Scientist: The target is a YgjP-like metallopeptidase domain-containing protein from unclassified Betaproteobacteria: MRPGRRSVHLHDARLVLCVPEPARHATVRALLVAWLKARTLQMLAPRAAHFAARIGARMPRVAVSNARRQWGVCTADGRIRLSWRLAHLAPELSDYVVAHETAHLVELNHSKRFWRLVESLYPDWRAARQRIRRAGATLPILQEDLP

The starting minibinder is: RVSRIEITELPPDPGGRRRVRLSSNNLSILVFVAEFLLALPDMEIEIITPSGRRYRGTRAMTREELEALLARRR

Predicted starting complex, target first:
């Protein structure tokens, strides 16, 4: 019980935060974001692996980021970075983002081949893309990192 | 003194909605964390106040709405 120590205990799907008073909202928010990043990775990395297997692509290296202007990105070296802010989208839309970035493991350009890969992974991709475009315009949380 | 915040993941309801139990000994932190969690889609939270009252949140709420709700019955 040393004064000023923070403690985080994760046991049996339980997160316990002990923060010395005065408990600053910024400190609590940072811990909540870290927790969401871990949960996002846990939920979506298996989806990326699943999609990659379906199109015969290599196993992607998945990471989670603080990006505010991109839901996801795939680099030529096979890294997929996903914004933790995907947690603000309906689960099926997050799934579309993962399918989209996974298709980039095979085709980096938005060619006809790329869209055929996306459609094979996510048949309703056109509707999902439209819904994401609308969600991005209406989610003020996406802009919180720009004081 | 120490502010304690506890978030417990609960089994999802039959509709697949994510469920958590949220409690804290600090009302201001409770409101802040509830606002944060309820901004997530398909999230249900059970909020336990310092006095032991239970509330159910299933939609995004402003900090002001949460303050008004959770300060009731004092």
């Amino acid at each position: 019980m040393r004064p000023g120590r923070r403690s985080v205990h994760l046991h049996d799907a339980r997160l316990v935060l002990c923060v010395p008073e005065p408990a600053r909202h910024a400190t609590v928010r940072a811990l909540l974001v870290a927790w969401l990043k871990a949960r996002t990775l846990q939920m979506l990395a298996p989806r990326a692996a699943h999609f990659a297997a379906r199109i015969g692509a290599r196993m992607p290296r998945v990471a989670v980021s603080n990006a505010r202007r991109q839901w996801g990105v795939c680099t030529a070296d096979g890294r997929i970075r996903l914004s933790w802010r995907l947690a603000h989208l309906a689960p099926e839309l997050s799934d579309y983002v993962v399918a989209h970035e996974t298709a980039h493991l095979v085709e980096l350009n938005h060619s006809k081949r790329f869209w055929r890969l996306v459609e094979s992974l996510y048949p309703d991709w056109r509707a999902a893309r439209q819904r994401i475009r609308r969600a991005g315009a209406t989610l003020p949380i996406l802009q919180e990192d720009l004081p | 003194r120490v502010s304690r915040i506890e978030i417990t993941e609960l089994p999802p309801d039959p509709g697949g909605r994510r469920r958590v139990r949220l409690s804290s000994n600090n009302l201001s932190i409770l409101v802040f964390v509830a606002e944060f969690l309820l901004a997530l889609p398909d999230m249900e939270i059970e909020i336990i106040t310092p006095s032991g009252r239970r509330y159910r949140g299933t939609r995004a709420m402003t900090r002001e709405e949460l303050e008004a709700l959770l300060a009731r019955r004092r």

Colleague: All structures and outcomes here are computed predictions about the interface, not measurements.

Scientist: What about E9R with F36H? The binder's strand residue E9 forms a salt bridge with target R39, and its helix residue F36 rests on target L32, V33 and L36.

Colleague: Predicted affinity decreases, so the start remains the incumbent. R9 hydrogen-bonds to target Q42 but faces a like charge in R39, and H36 keeps only L32. Either repulsion or lost hydrophobic contact could be responsible.

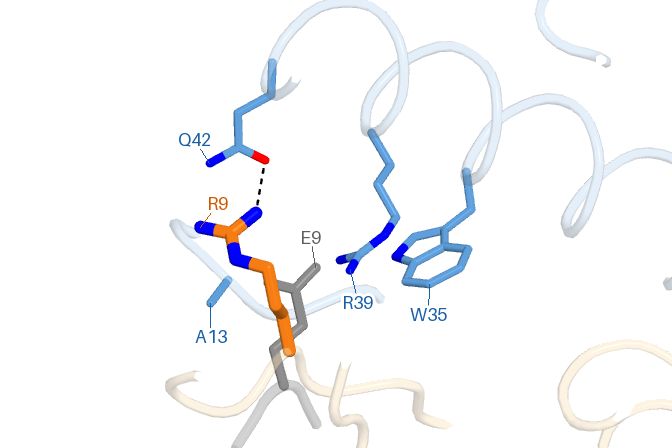
E9R near target A13, R39 and Q42, with the old side chain gray, the new one orange and target residues blue. In every panel, a dashed line is a polar contact in that particular model; a bond that most other predictions lack is treated as absent in the text.

Scientist: And T8D, where the binder's threonine only grazes target A13 and R14?

Colleague: Predicted affinity is about the same, and T8 stays. D8 forms a salt bridge with R14, perhaps gaining little because binder E6 already pairs with that arginine.

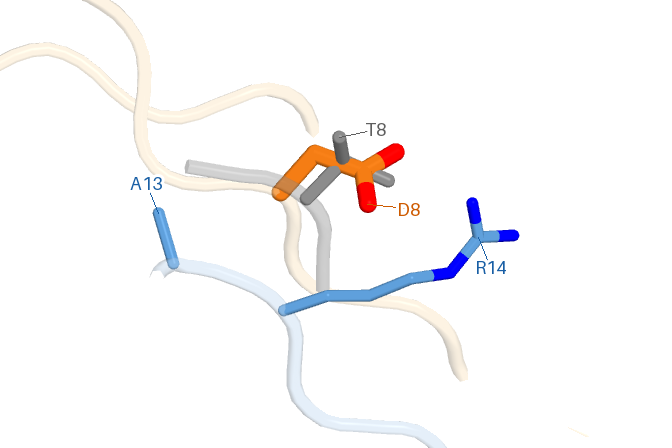
T8D beside target A13 and R14.

Scientist: What do V2T and N26D do? Binder V2 lies against target V19, and loop residue N26 brushes target E21.

Colleague: The modelled interaction hardly changes, so neither is kept. Threonine, shaped much like valine, still meets V19, and D26 remains peripheral, near target A23.

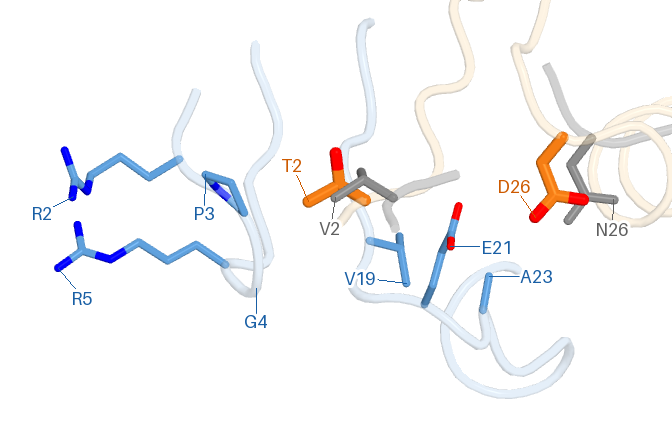
V2T and N26D near target V19, E21 and A23.

Scientist: Take R4I with F32E. Binder R4 contacts target V16, near the like charge of R14, while helical F32 covers target H25, V28 and R29.

Colleague: This variant is less likely to bind, by the model. I4 makes little contact. E32 hydrogen-bonds to H25 and forms a salt bridge with R29 but leaves V28, so polar bonds may be a poor substitute for the ring.

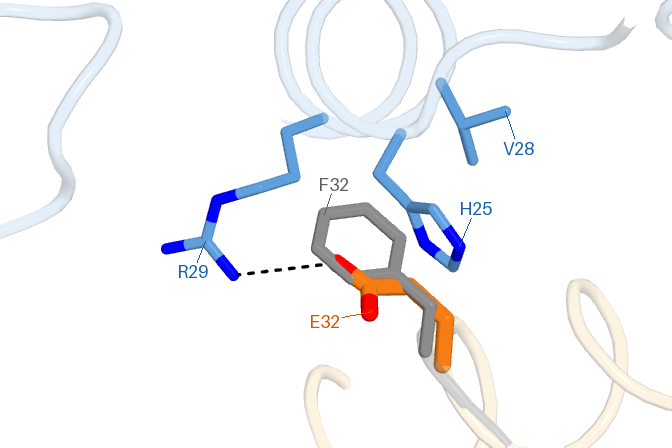
F32E with target H25, V28 and R29.

Scientist: How about F36K with L40I? Binder F36 sits on the hydrophobic patch around target L32, and loop residue L40 on target A87 and H88.

Colleague: The modelled interaction gets weaker. K36 retains only L32, and I40 scarcely reaches its neighbors. A charged, flexible chain probably covers that patch poorly.

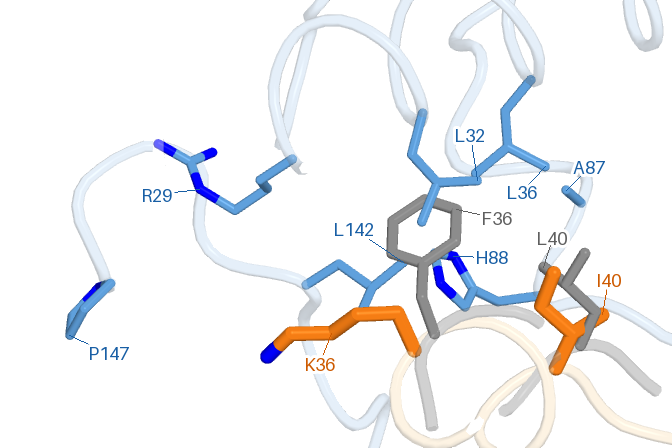
F36K and L40I among target L32, L36, A87 and H88.

Scientist: What of V2L with F32N, replacing the binder residues on target V19 and on H25, V28 and R29?

Colleague: They are expected to reduce affinity. L2 shifts to target P20. N32 keeps V28 and hydrogen-bonds to the target's A23 backbone, but loses H25 and R29. Again, the missing ring is a plausible cause.

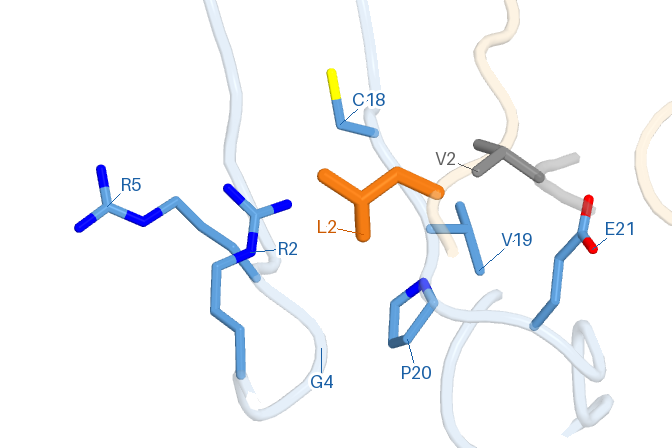
V2L near target V19, P20 and E21.

Scientist: And L40I alone, at the binder's contact with target A87 and H88?

Colleague: Predicted affinity is essentially unchanged, and L40 stays. I40 touches both only lightly. That tolerance points to F36K as the costly replacement in the earlier pair.

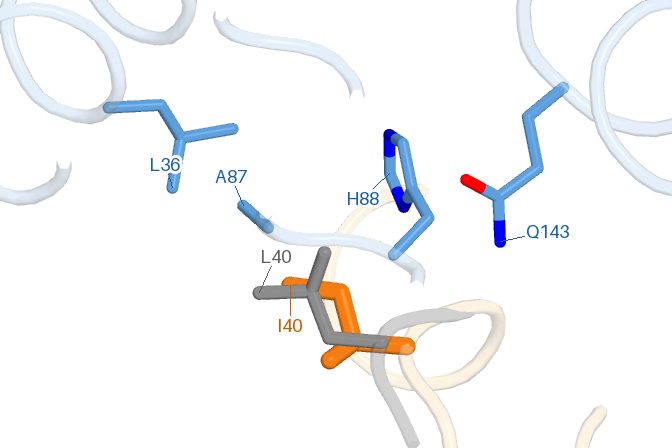
L40I beside target A87 and H88.

Scientist: What about F36R with P41V? Binder F36 covers target L32, V33 and L36, and loop residue P41 meets target H88 and L89.

Colleague: Predicted affinity is lower. R36 holds only L32 and approaches the like charge of target R29, while V41 moves to target A87. Positive charge seems ill suited to position 36, though the valine may contribute.

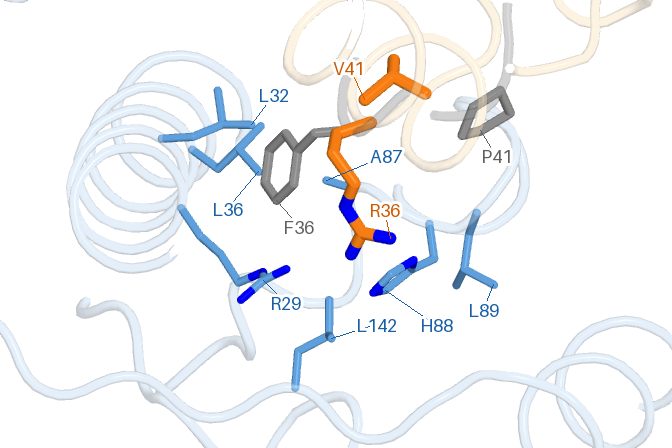
F36R and P41V near target R29, L32, A87 and H88.

Scientist: Suppose I7V joins F36G. Binder I7 pairs its backbone with target L15 and nestles against L15 and W35, while F36 occupies its hydrophobic patch.

Colleague: The modelled interaction weakens. V7 keeps the backbone bond and W35 but loses side-chain contact with L15, and G36 has no lasting contact. Both probably leave nonpolar surface uncovered.

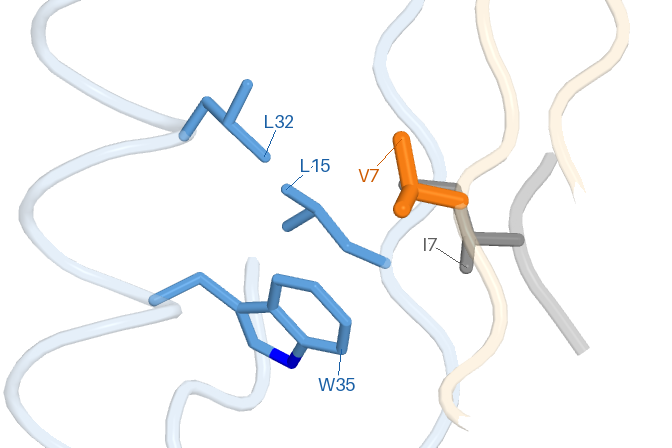
I7V with target L15, L32 and W35.

Scientist: And I5Y with E6F? On the binder's strand, I5 pairs with and rests on target L17, while E6 touches target V16 and forms a salt bridge with R14.

Colleague: Predicted affinity decreases. Y5 adds target V19, but F6 cannot form the salt bridge, and binder I7 loses target W35. The lost charge pair or the extra bulk could explain it.

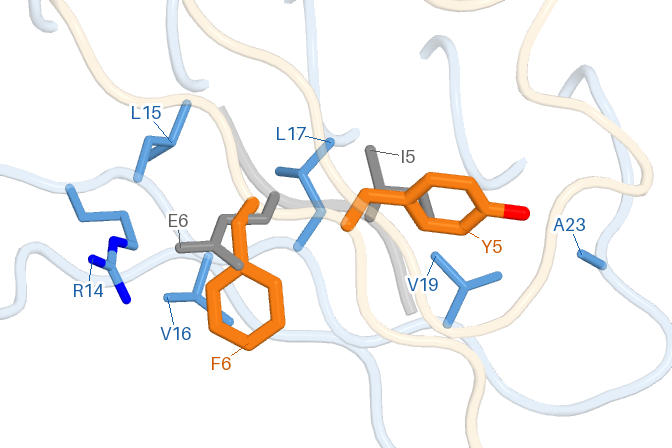
I5Y and E6F along target R14, V16, L17 and V19.

Scientist: What does V20M do? This valine, on the binder's second strand, has no consistent target contact.

Colleague: Predicted affinity increases, and this variant becomes the incumbent. M20 reaches target W35, probably because its longer, flexible chain spans a gap that valine cannot. Binder L40 and M43 also gain target W84 and H88, respectively.

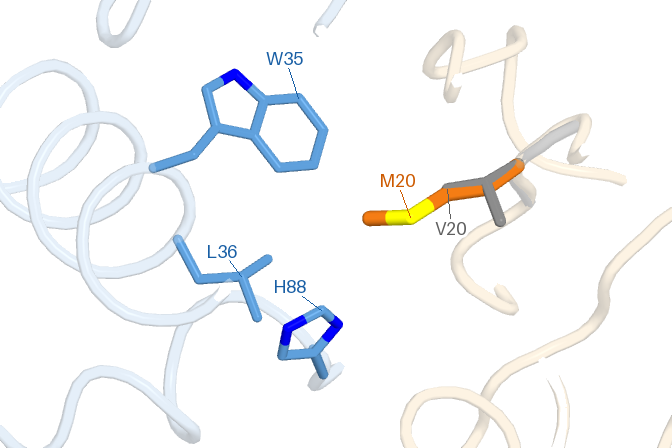
V20M near target W35, L36 and H88, with the old binder laid onto the new pose.

Scientist: How about A39R with P41R? In the incumbent, binder A39 on the helix grazes target L142, and P41 lies against target L139.

Colleague: The pair is expected to enhance affinity, and both carry forward. The arginines only skim the target around H88, so their own contacts don't explain the gain. Repacking may help, as binder I29, V33 and L40 gain target V28, L32 and L36, though binder F36 loses some contact.

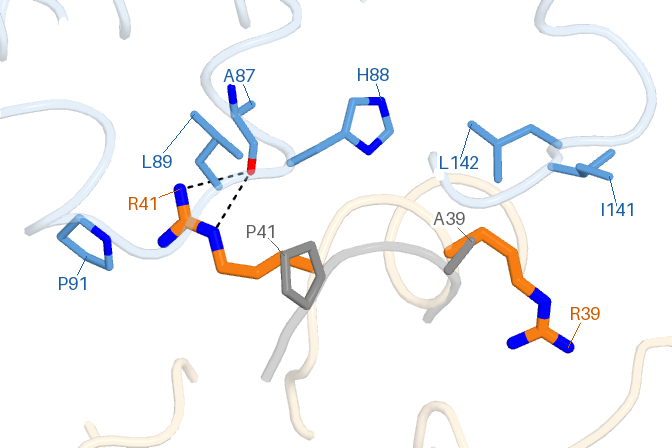
A39R and P41R near target H88, L89 and L142, with the old binder laid onto the new pose.

Scientist: Consider S3V with D42G. Binder S3 pairs its backbone with target V19 and hydrogen-bonds to E21, while loop residue D42 has no stable contact.

Colleague: This variant is more likely to bind, by the model, and takes over as incumbent. V3 keeps the pairing and settles against target E21 and A23. G42 forms a backbone hydrogen bond with target H88, perhaps through glycine's freedom to bend. Either could supply the gain.

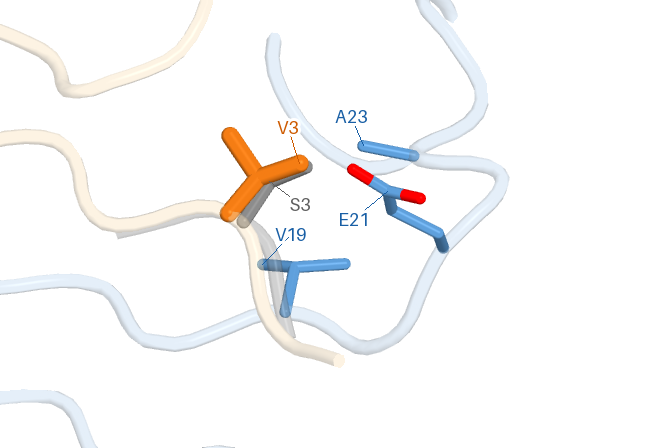
S3V with target V19, E21 and A23.

Scientist: And V3I with F36W? Binder V3 touches target E21 and A23, and F36 now spans target R29, L32, V33, L36, W84 and P147.

Colleague: Predicted affinity holds about level, so the incumbent stays. I3 trades A23 for target V19, and W36 keeps everything but P147. A large hydrophobic ring apparently preserves the fit.

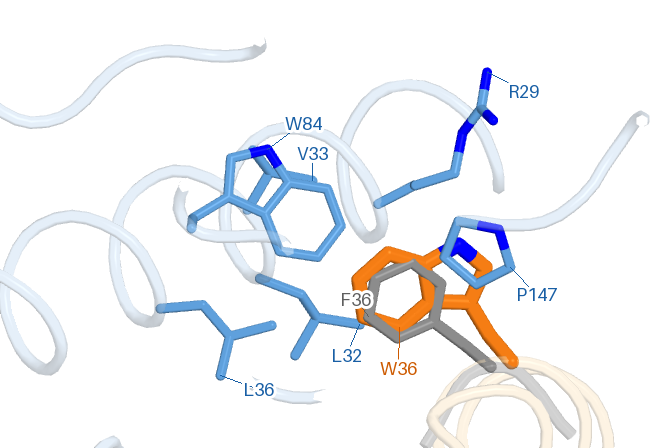
F36W among target L32, V33, L36, W84 and P147.

Scientist: What about T8L with R41A? Binder T8 grazes target A13 and R14. Binder R41 now hydrogen-bonds to target T138, bonds through its backbone to H88 and lies on L139.

Colleague: The modelled interaction gets weaker. L8 sits closer on A13 and R14. A41 contacts target A87, H88 and L89 but gives up T138 and L139, suggesting that arginine's reach matters.

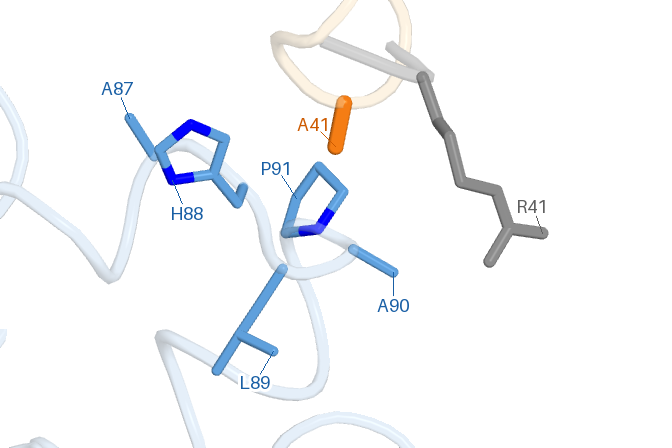
R41A near target A87, H88 and L89, with the old binder laid onto the new pose.

Scientist: Take I29K with G42L. Binder I29, on the helix, touches target A23, and G42 bonds to the target's H88 backbone.

Colleague: Predicted affinity is much lower. K29 keeps A23 and adds target H25, but L42 loses the backbone bond. Leucine may disfavor the loop's shape, or lysine may dislike its partly nonpolar surroundings.

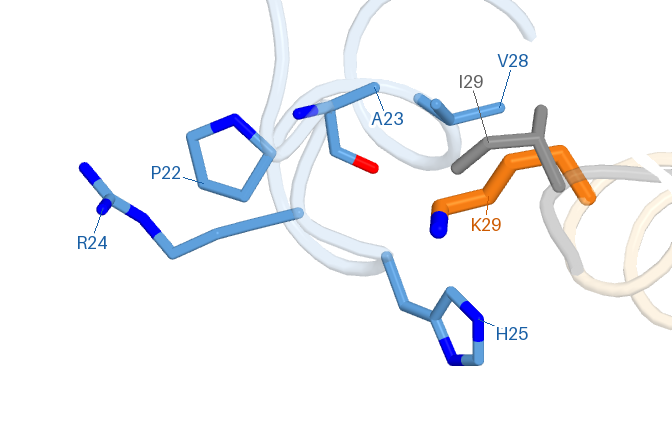
I29K beside target A23, H25 and V28.

Scientist: What of E9R with F36Y? Binder E9 still has its salt bridge to target R39, and F36 its broad patch around target L32.

Colleague: Predicted affinity decreases sharply. R9 again faces a like charge. Y36 keeps target L32 and L36 and adds L142, but loses R29, V33, W84 and P147. Its hydroxyl may fit poorly, though the two effects can't be separated.

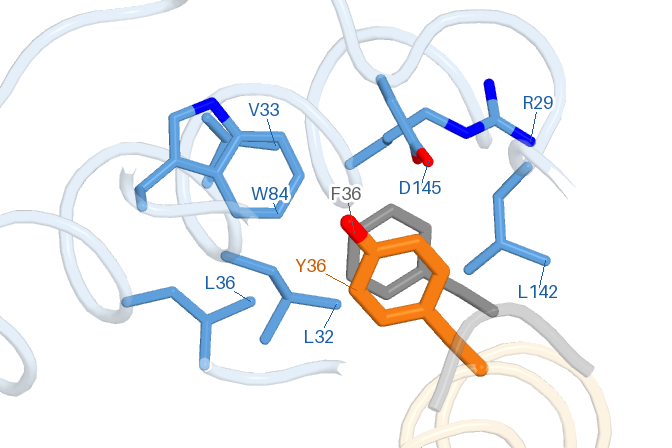
F36Y among target L32, L36, W84 and L142.

Scientist: And R39S with R41P? Binder R39 now hydrogen-bonds to the target's D145 backbone and lies along L146 and P147, while R41 holds target H88, T138 and L139.

Colleague: This variant is far less likely to bind, by the model. S39 makes no lasting contact, P41 just rests on H88 and L89, and binder F36 and L40 lose P147. The arginines probably help hold the target's C-terminal region.

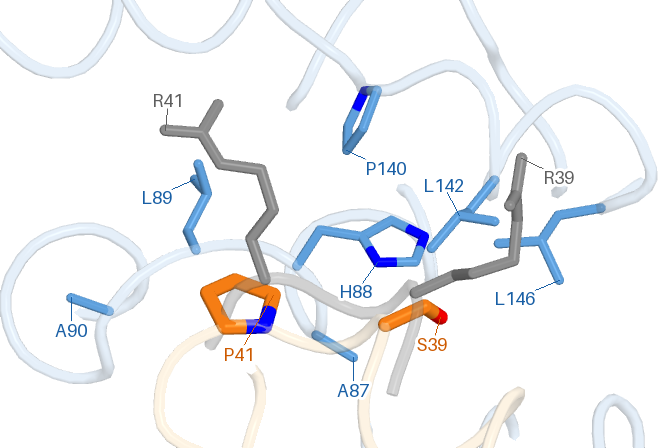
R39S and R41P near target H88, L89 and L146.

Scientist: What does R39F do alone, at the binder's contact with target D145, L146 and P147?

Colleague: It is expected to reduce affinity. F39 moves to target P140 and L142 and bonds through its backbone to H88, while binder F36 and L40 again lose P147. Bulk alone seems unable to replace arginine's hydrogen bond to the tail.

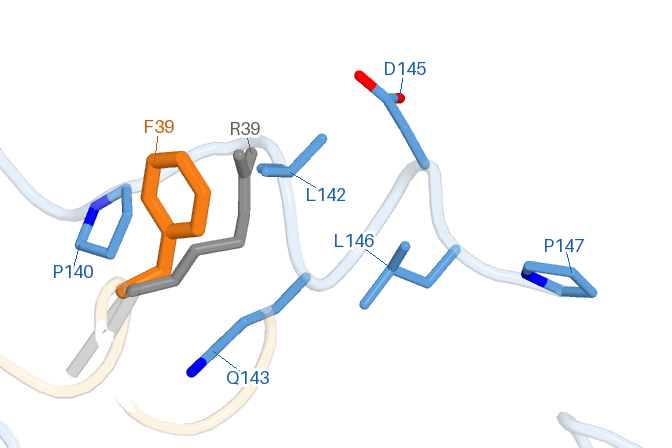
R39F near target P140, L142, D145 and P147.

Scientist: Which design comes out best overall?

Colleague: The incumbent carrying S3V, V20M, A39R, P41R and D42G, whose predicted affinity is far higher than the start's: RVVRIEITELPPDPGGRRRMRLSSNNLSILVFVAEFLLRLRGMEIEIITPSGRRYRGTRAMTREELEALLARRR

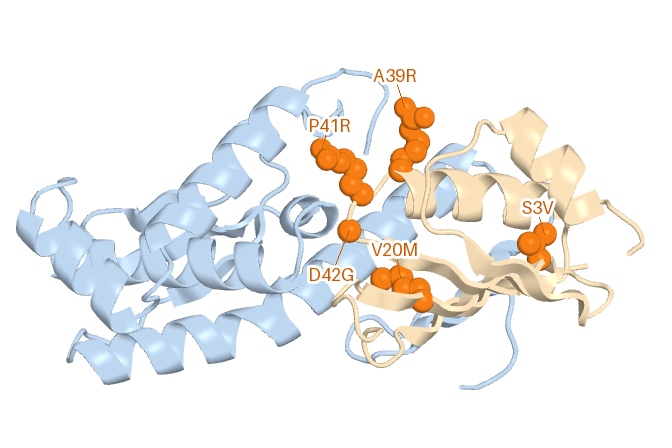
The final complex, target pale blue and binder pale orange, with side chains that differ from the start as orange spheres.

Scientist: So what does this target want from a binder?

Colleague: The predictions favor a binder strand paired along target A13 to E21, with aliphatic side chains at binder positions 3, 5 and 7 and glutamates at 6 and 9 facing target R14 and R39. Methionine at binder 20 reaches target W35. The binder's helix does best with phenylalanine at 32 and phenylalanine or tryptophan at 36, covering the target from H25 to L36. Arginines at binder 39 and 41 engage the target's C-terminal region, and glycine at 42 meets the H88 backbone.

The predictions disfavor small or polar replacements at binder 32 and 36, arginine at 9, giving up the arginines at 39 and 41, and leucine at 42. Most of that evidence comes from paired replacements, so individual blame remains an inference.